Student: The target is a SnoaL-like domain protein from Actinomycetes: MEDRNSVVEMYFRAWGERDSSLLRGILHPDVDVVGPLGVIRGSDEYVQALGHISSITRKIDVIKRWNDGGDVLTWFDLYHTYGDEGSPVANWVHVENGLINRVRITFDAHAVFGKE

The starting binder is a nanobody, numbered sequentially along its chain: QVQLVESGGGSVQAGGSLRLSCAASGNISSLYFMGWFRQGPGKEREGVASIFPRKGAPYYTDSVKGRFTISQDNAKNTIYLQMNSLKPEDTAMYFCAGMPRLRWLPLKPENYAYWGRGTQVTVSS

Which site are we considering?

Tutor: A surface formed by the target's helices around residues 45–56 and 109–113, with neighboring strands and loops. The starting nanobody has no reliable placement there. All structures and outcomes here are computed, judged at the predicted interface rather than measured. Residues belong to the binder unless marked as the target's.

Student: Take Y59W in CDR2 with L102P in CDR3, neither having known contacts. Before I order this candidate, does it hurt binding?

Tutor: No, it is predicted to help, and becomes the running best. W59 lies against target H52, and P102 against target L37 and F113. A broader ring and a stiffer loop may settle the pose, but their contributions can't be separated.

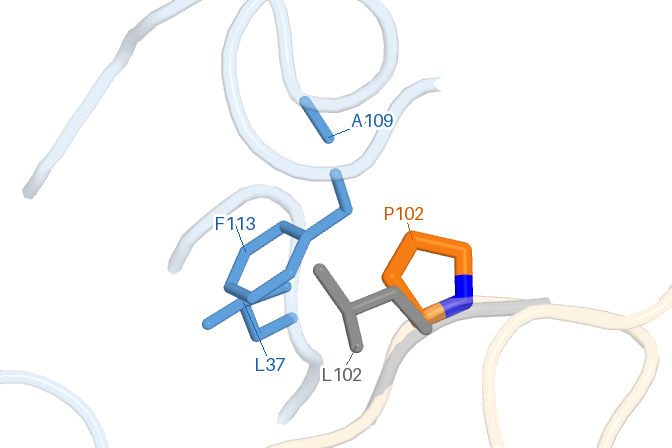
L102P near target L37, A109 and F113, with the old side chain gray, the new one orange and target residues blue. In every panel, a dashed line is a polar contact in that particular model; only those that persist from model to model count as bonds in the text.

Student: K55 in CDR2 rests on target Y82. How does predicted affinity change with K55R?

Tutor: It holds steady, so K55 stays. Arginine keeps that contact, suggesting either long, positive side chain serves.

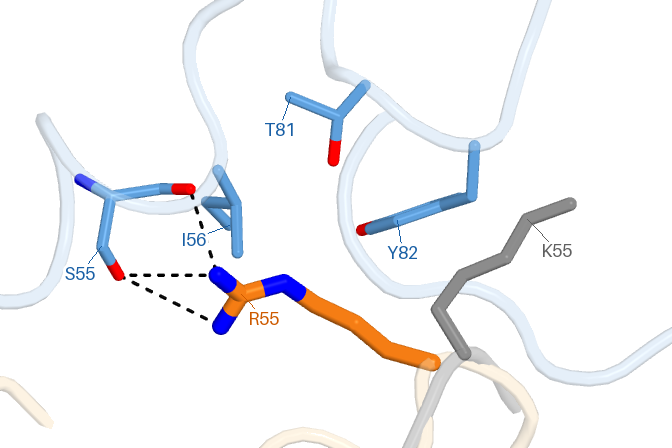
K55R with target S55, I56 and Y82.

Student: F52 in CDR2 touches target F113. Is F52Y expected to enhance or reduce affinity?

Tutor: Neither, so it isn't kept. Tyrosine also reaches target I56, but R54 loses target K115, perhaps an even trade.

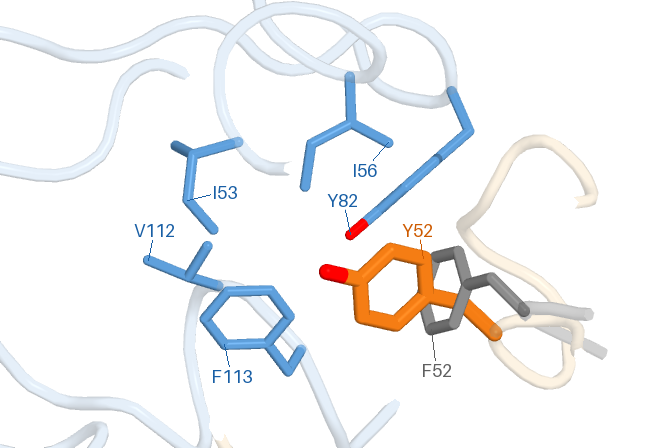
F52Y with target I56, Y82 and F113.

Student: R54 in CDR2 hydrogen-bonds to the backbone of target G114 and touches target K115. L105 in CDR3 contacts target I40, E45, Q48 and A49. What's your estimate for R54K with L105Y?

Tutor: Binding weakens greatly, by this estimate, and no dependable pose remains. Tyrosine may be too bulky against the helix, though either edit could be responsible. Both are dropped.

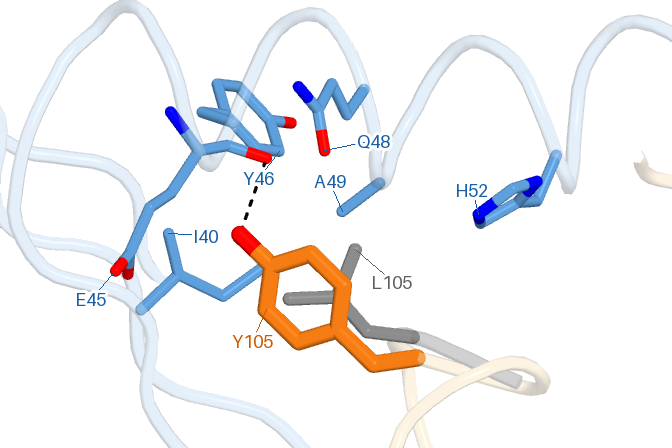
L105Y with target I40, E45, Q48 and A49.

Student: What happens to binding with R54G alone, removing the side chain beside target G114 and K115?

Tutor: It probably stays level, and the running best stands. Glycine makes no lasting contact and L105 loses target I40, so arginine's contacts seem dispensable.

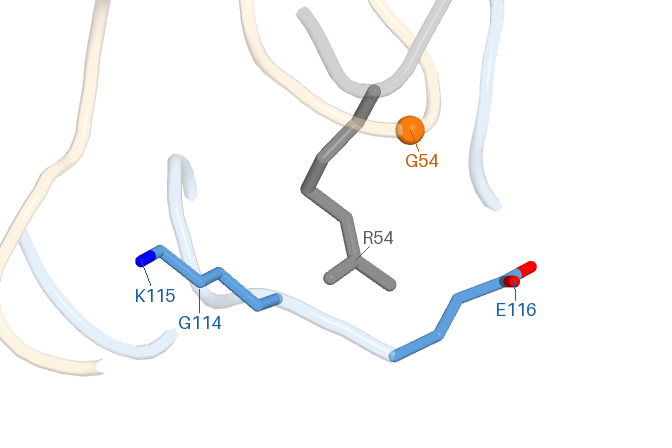
R54G with target G114, K115 and E116.

Student: Back to F52, on target F113. Would ordering F52I cost me binding?

Tutor: No, a large gain is predicted, making this the running best. I52 touches both target Y82 and F113. K55 gains target F113, A57 gains target Y82, and W59 hydrogen-bonds to the backbone of target H52, although P102 loses target F113 and L105 loses target I40. A compact, branched side chain may seat CDR2 better than either aromatic ring.

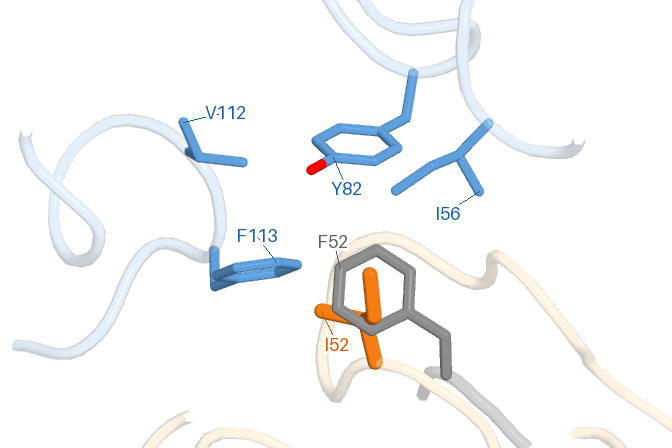
F52I with target I56, Y82 and F113.

Student: Y32 in CDR1 leans on target F113. Describe the predicted effect of Y32D.

Tutor: Affinity is essentially unchanged, so Y32 remains. Aspartate still touches target F113. K55 gains a hydrogen bond to target G114 while W59 loses its bonds to target H52 and S55, changes that may cancel.

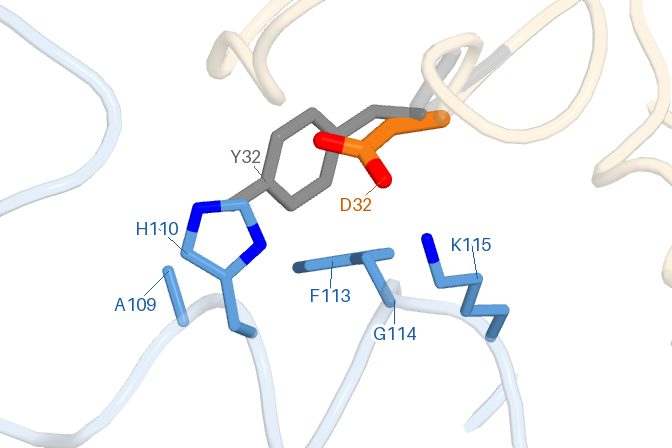
Y32D with target H110, F113 and G114.

Student: F33 in CDR1 touches target F113, and L105 target Q48 and A49. Is F33W with L105I enhancing or reducing?

Tutor: Expected to be reducing, so neither is kept. Both retain their contacts and W33 adds target H52, but W59 loses its hydrogen bonds and target I56. Either new shape might displace it.

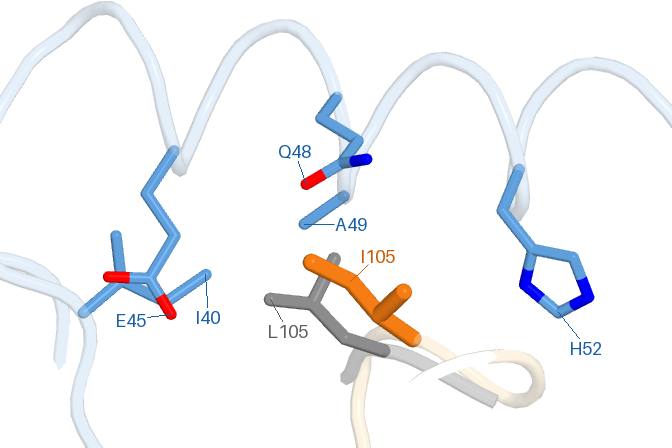
L105I with target Q48, A49 and H52.

Student: In CDR3, P100 has no persistent target contact and L107 only grazes target H52. Do P100L and L107A strengthen, weaken or preserve binding?

Tutor: They weaken it, by this estimate, and are discarded. Neither new residue holds onto the target. P102 regains target F113, but K55 loses it and W59 loses its hydrogen bonds. One or both original residues may support the loop's shape.

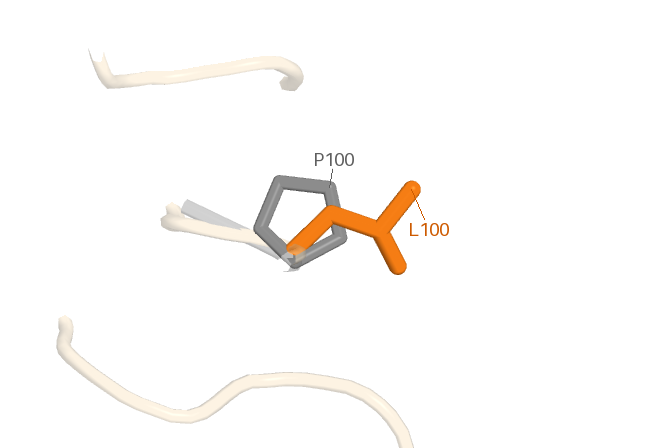
P100L, with no target residue close enough to draw.

Student: P106 in CDR3 sits against target H52. What happens with P106D?

Tutor: Binding probably deteriorates, so proline stays. Aspartate hydrogen-bonds to target H52, but W59 loses its own bonds and target I56. Proline's rigid ring may matter more than a new polar contact.

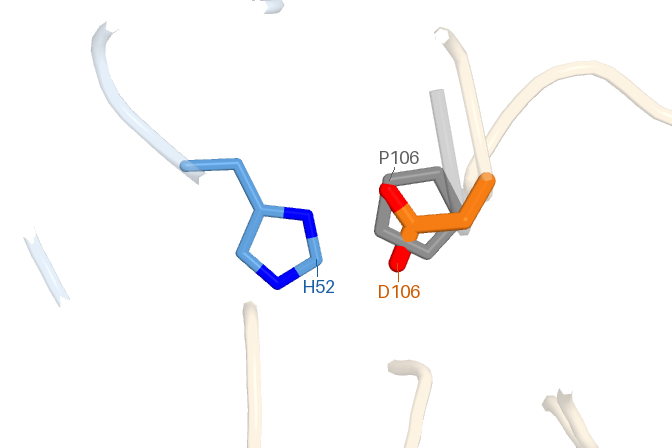
P106D with target H52.

Student: R54 still hydrogen-bonds to the backbone of target G114. Before R54A goes on the order sheet, does it hurt?

Tutor: No, predicted binding improves, giving a new running best. A54 nestles against target G114 and K115, and K55 takes over the backbone bond. A methyl group may offer packing that glycine lacks without arginine's bulk, though the glycine candidate still had F52.

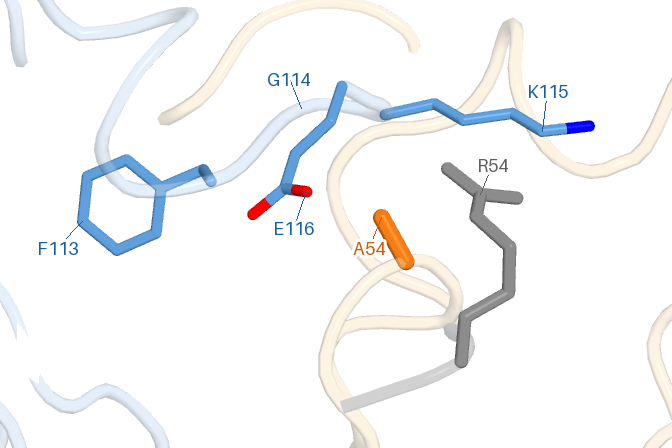
R54A with target G114, K115 and E116.

Student: W59 packs against target H52 and I56, hydrogen-bonding to target S55 and the backbone of target H52. How does predicted affinity respond to W59T?

Tutor: It falls sharply, so W59 stays. Threonine touches and hydrogen-bonds to target H52, which F33 now also contacts, but misses target S55 and I56. It is presumably too small to span that helix surface.

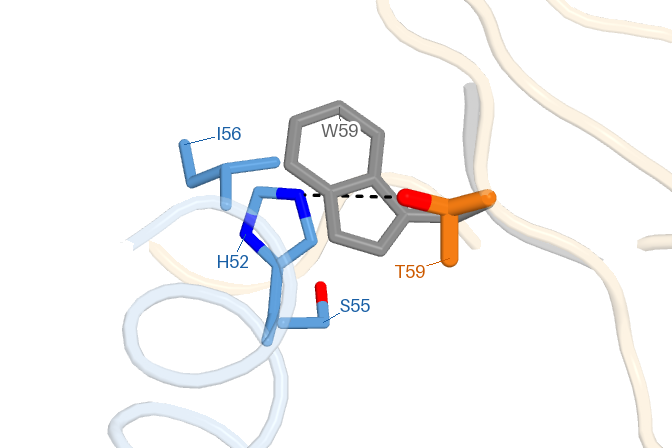
W59T with target H52, S55 and I56.

Student: Y32 now hydrogen-bonds to target H110 and also touches target F113 and G114. Is Y32S expected to enhance or reduce affinity?

Tutor: Neither, and the running best is unchanged. Serine merely brushes target F113, A54 loses target K115, and K55 loses its backbone bond. The contacts don't explain why this costs so little.

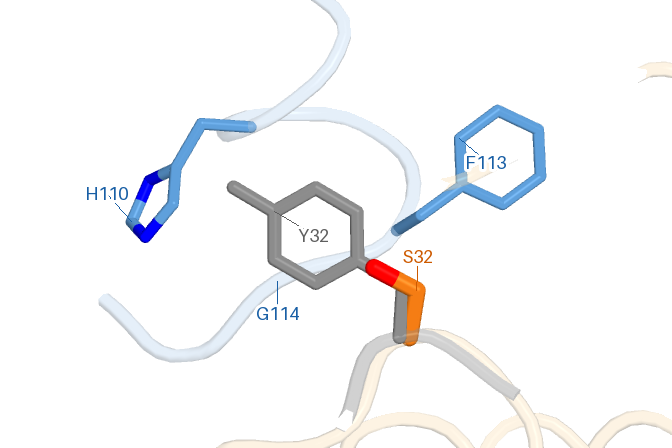
Y32S with target H110, F113 and G114.

Student: F33 touches target F113, while R103 in CDR3 skims target L37. Your best estimate for F33M with R103L?

Tutor: Weaker predicted binding, so both are dropped. The contacts stay the same, leaving the loss unexplained and neither edit singled out.

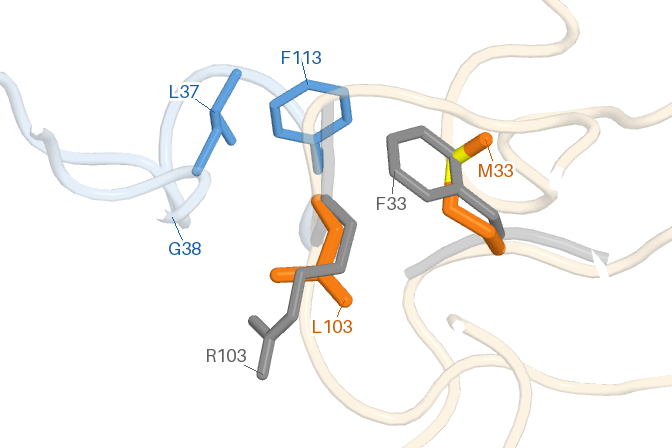
F33M and R103L with target L37, G38 and F113.

Student: P102 contacts target L37 and F113. W104 in CDR3 sits among target V33, L37, G38, I40, Y46, A49, I53 and I105, hydrogen-bonding to the backbones of target L37 and G38. What happens with P102S and W104G?

Tutor: Binding probably deteriorates severely, with no trustworthy pose left, so neither is kept. Glycine would empty a largely hydrophobic pocket, and serine could loosen the loop. The pair doesn't isolate either effect.

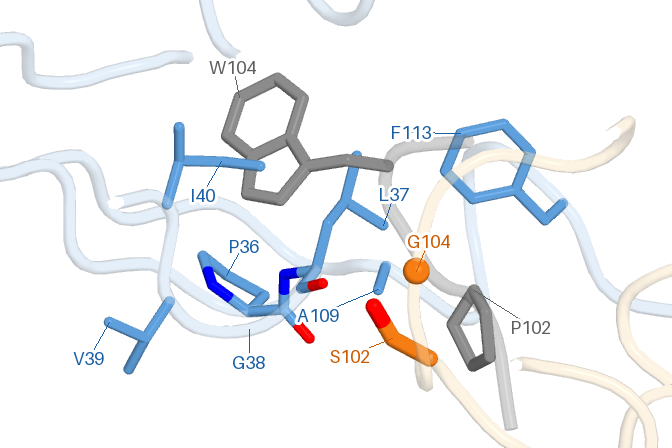
W104G and P102S laid onto the earlier design's pose, with target L37, G38, I40 and F113.

Student: P106 still rests on target H52. If I order P106S, does binding suffer?

Tutor: Yes, the prediction is worse, and proline stays. Serine hydrogen-bonds to target H52, but W59 loses its backbone bond there, Y32 its bond to target H110, and I52 its contact with target Y82. Neutral serine falls short as aspartate does, pointing to the lost ring more than to charge.

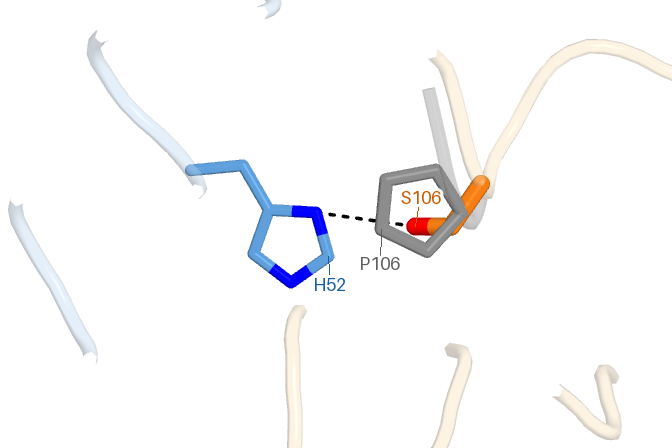
P106S with target H52.

Student: Describe the change in predicted affinity from Y32E, replacing the ring against target H110, F113 and G114.

Tutor: It falls, so Y32 remains. Glutamate hydrogen-bonds to target H110 and the backbone of target G114, but loses the ring's packing, and I52 loses target Y82. Since serine and aspartate are tolerated, neither ring loss nor charge alone explains it. Perhaps glutamate's longer reach shifts the pose.

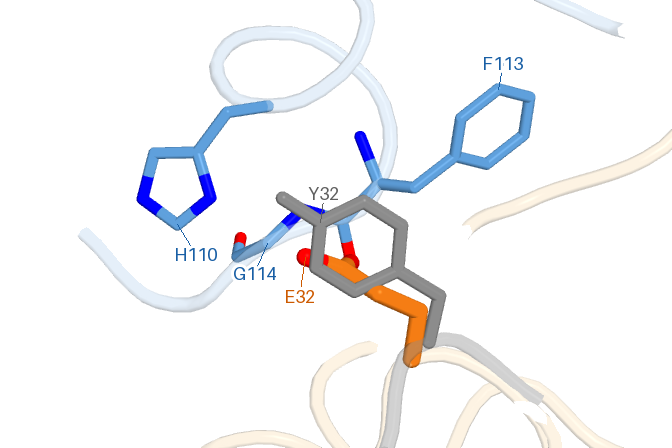
Y32E with target H110, F113 and G114.

Student: With F33 on target F113, is F33I expected to be enhancing or reducing?

Tutor: Neither, so F33 stays. Isoleucine keeps that contact, suggesting aromaticity is optional. W59 trades its hydrogen bonds for packing against target G51 and S55, and I52 loses target Y82.

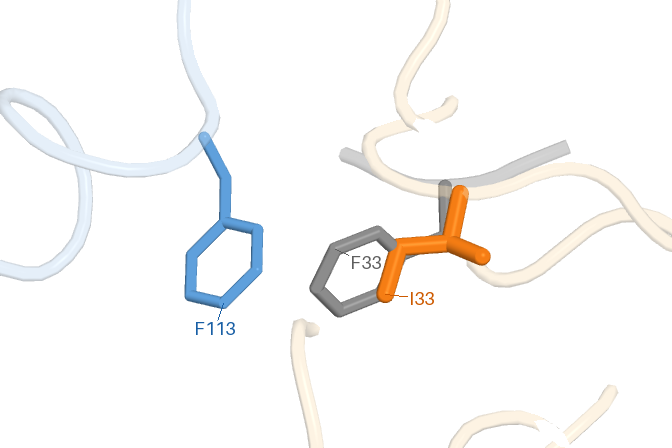
F33I with target F113.

Student: Which design is best overall?

Tutor: The one carrying F52I, R54A, Y59W and L102P, predicted to bind far better than the start, with a confidently modelled interface: QVQLVESGGGSVQAGGSLRLSCAASGNISSLYFMGWFRQGPGKEREGVASIIPAKGAPWYTDSVKGRFTISQDNAKNTIYLQMNSLKPEDTAMYFCAGMPRPRWLPLKPENYAYWGRGTQVTVSS

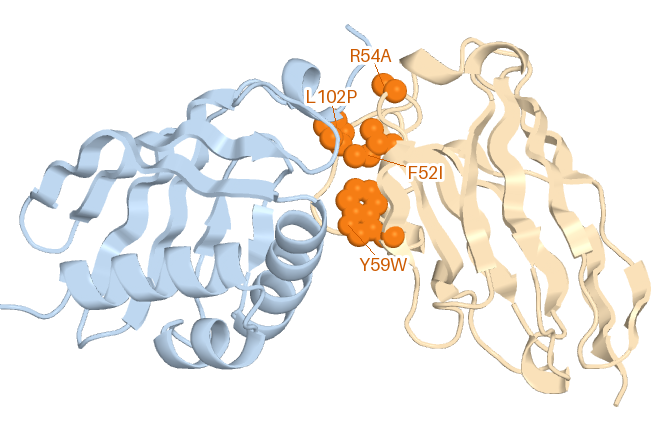
The whole final complex, target pale blue and binder pale orange, with side chains that differ from the start as orange spheres.

Student: What does this target want from a binder?

Tutor: The predictions favor two tryptophans: W59 along target H52, S55 and I56, and W104 in the pocket beside target L37, though W104 changes only alongside P102. They favor compact, hydrophobic I52 against target Y82 and F113, small A54 beside target G114 and K115, and rigid P106 against target H52.

In the model, P102 covers target L37 and F113, and L105 lies on the helix at target A49. Positive side chains form salt bridges, K55 with target E116 and K108 with target E45. Position 32 tolerates serine or aspartate, and position 33 isoleucine.

The predictions disfavor threonine at 59, aromatics at 52, aspartate or serine at 106, glutamate at 32, and stripping 102 and 104 together. At this site, a new hydrogen bond does not appear to make up for lost shape and packing.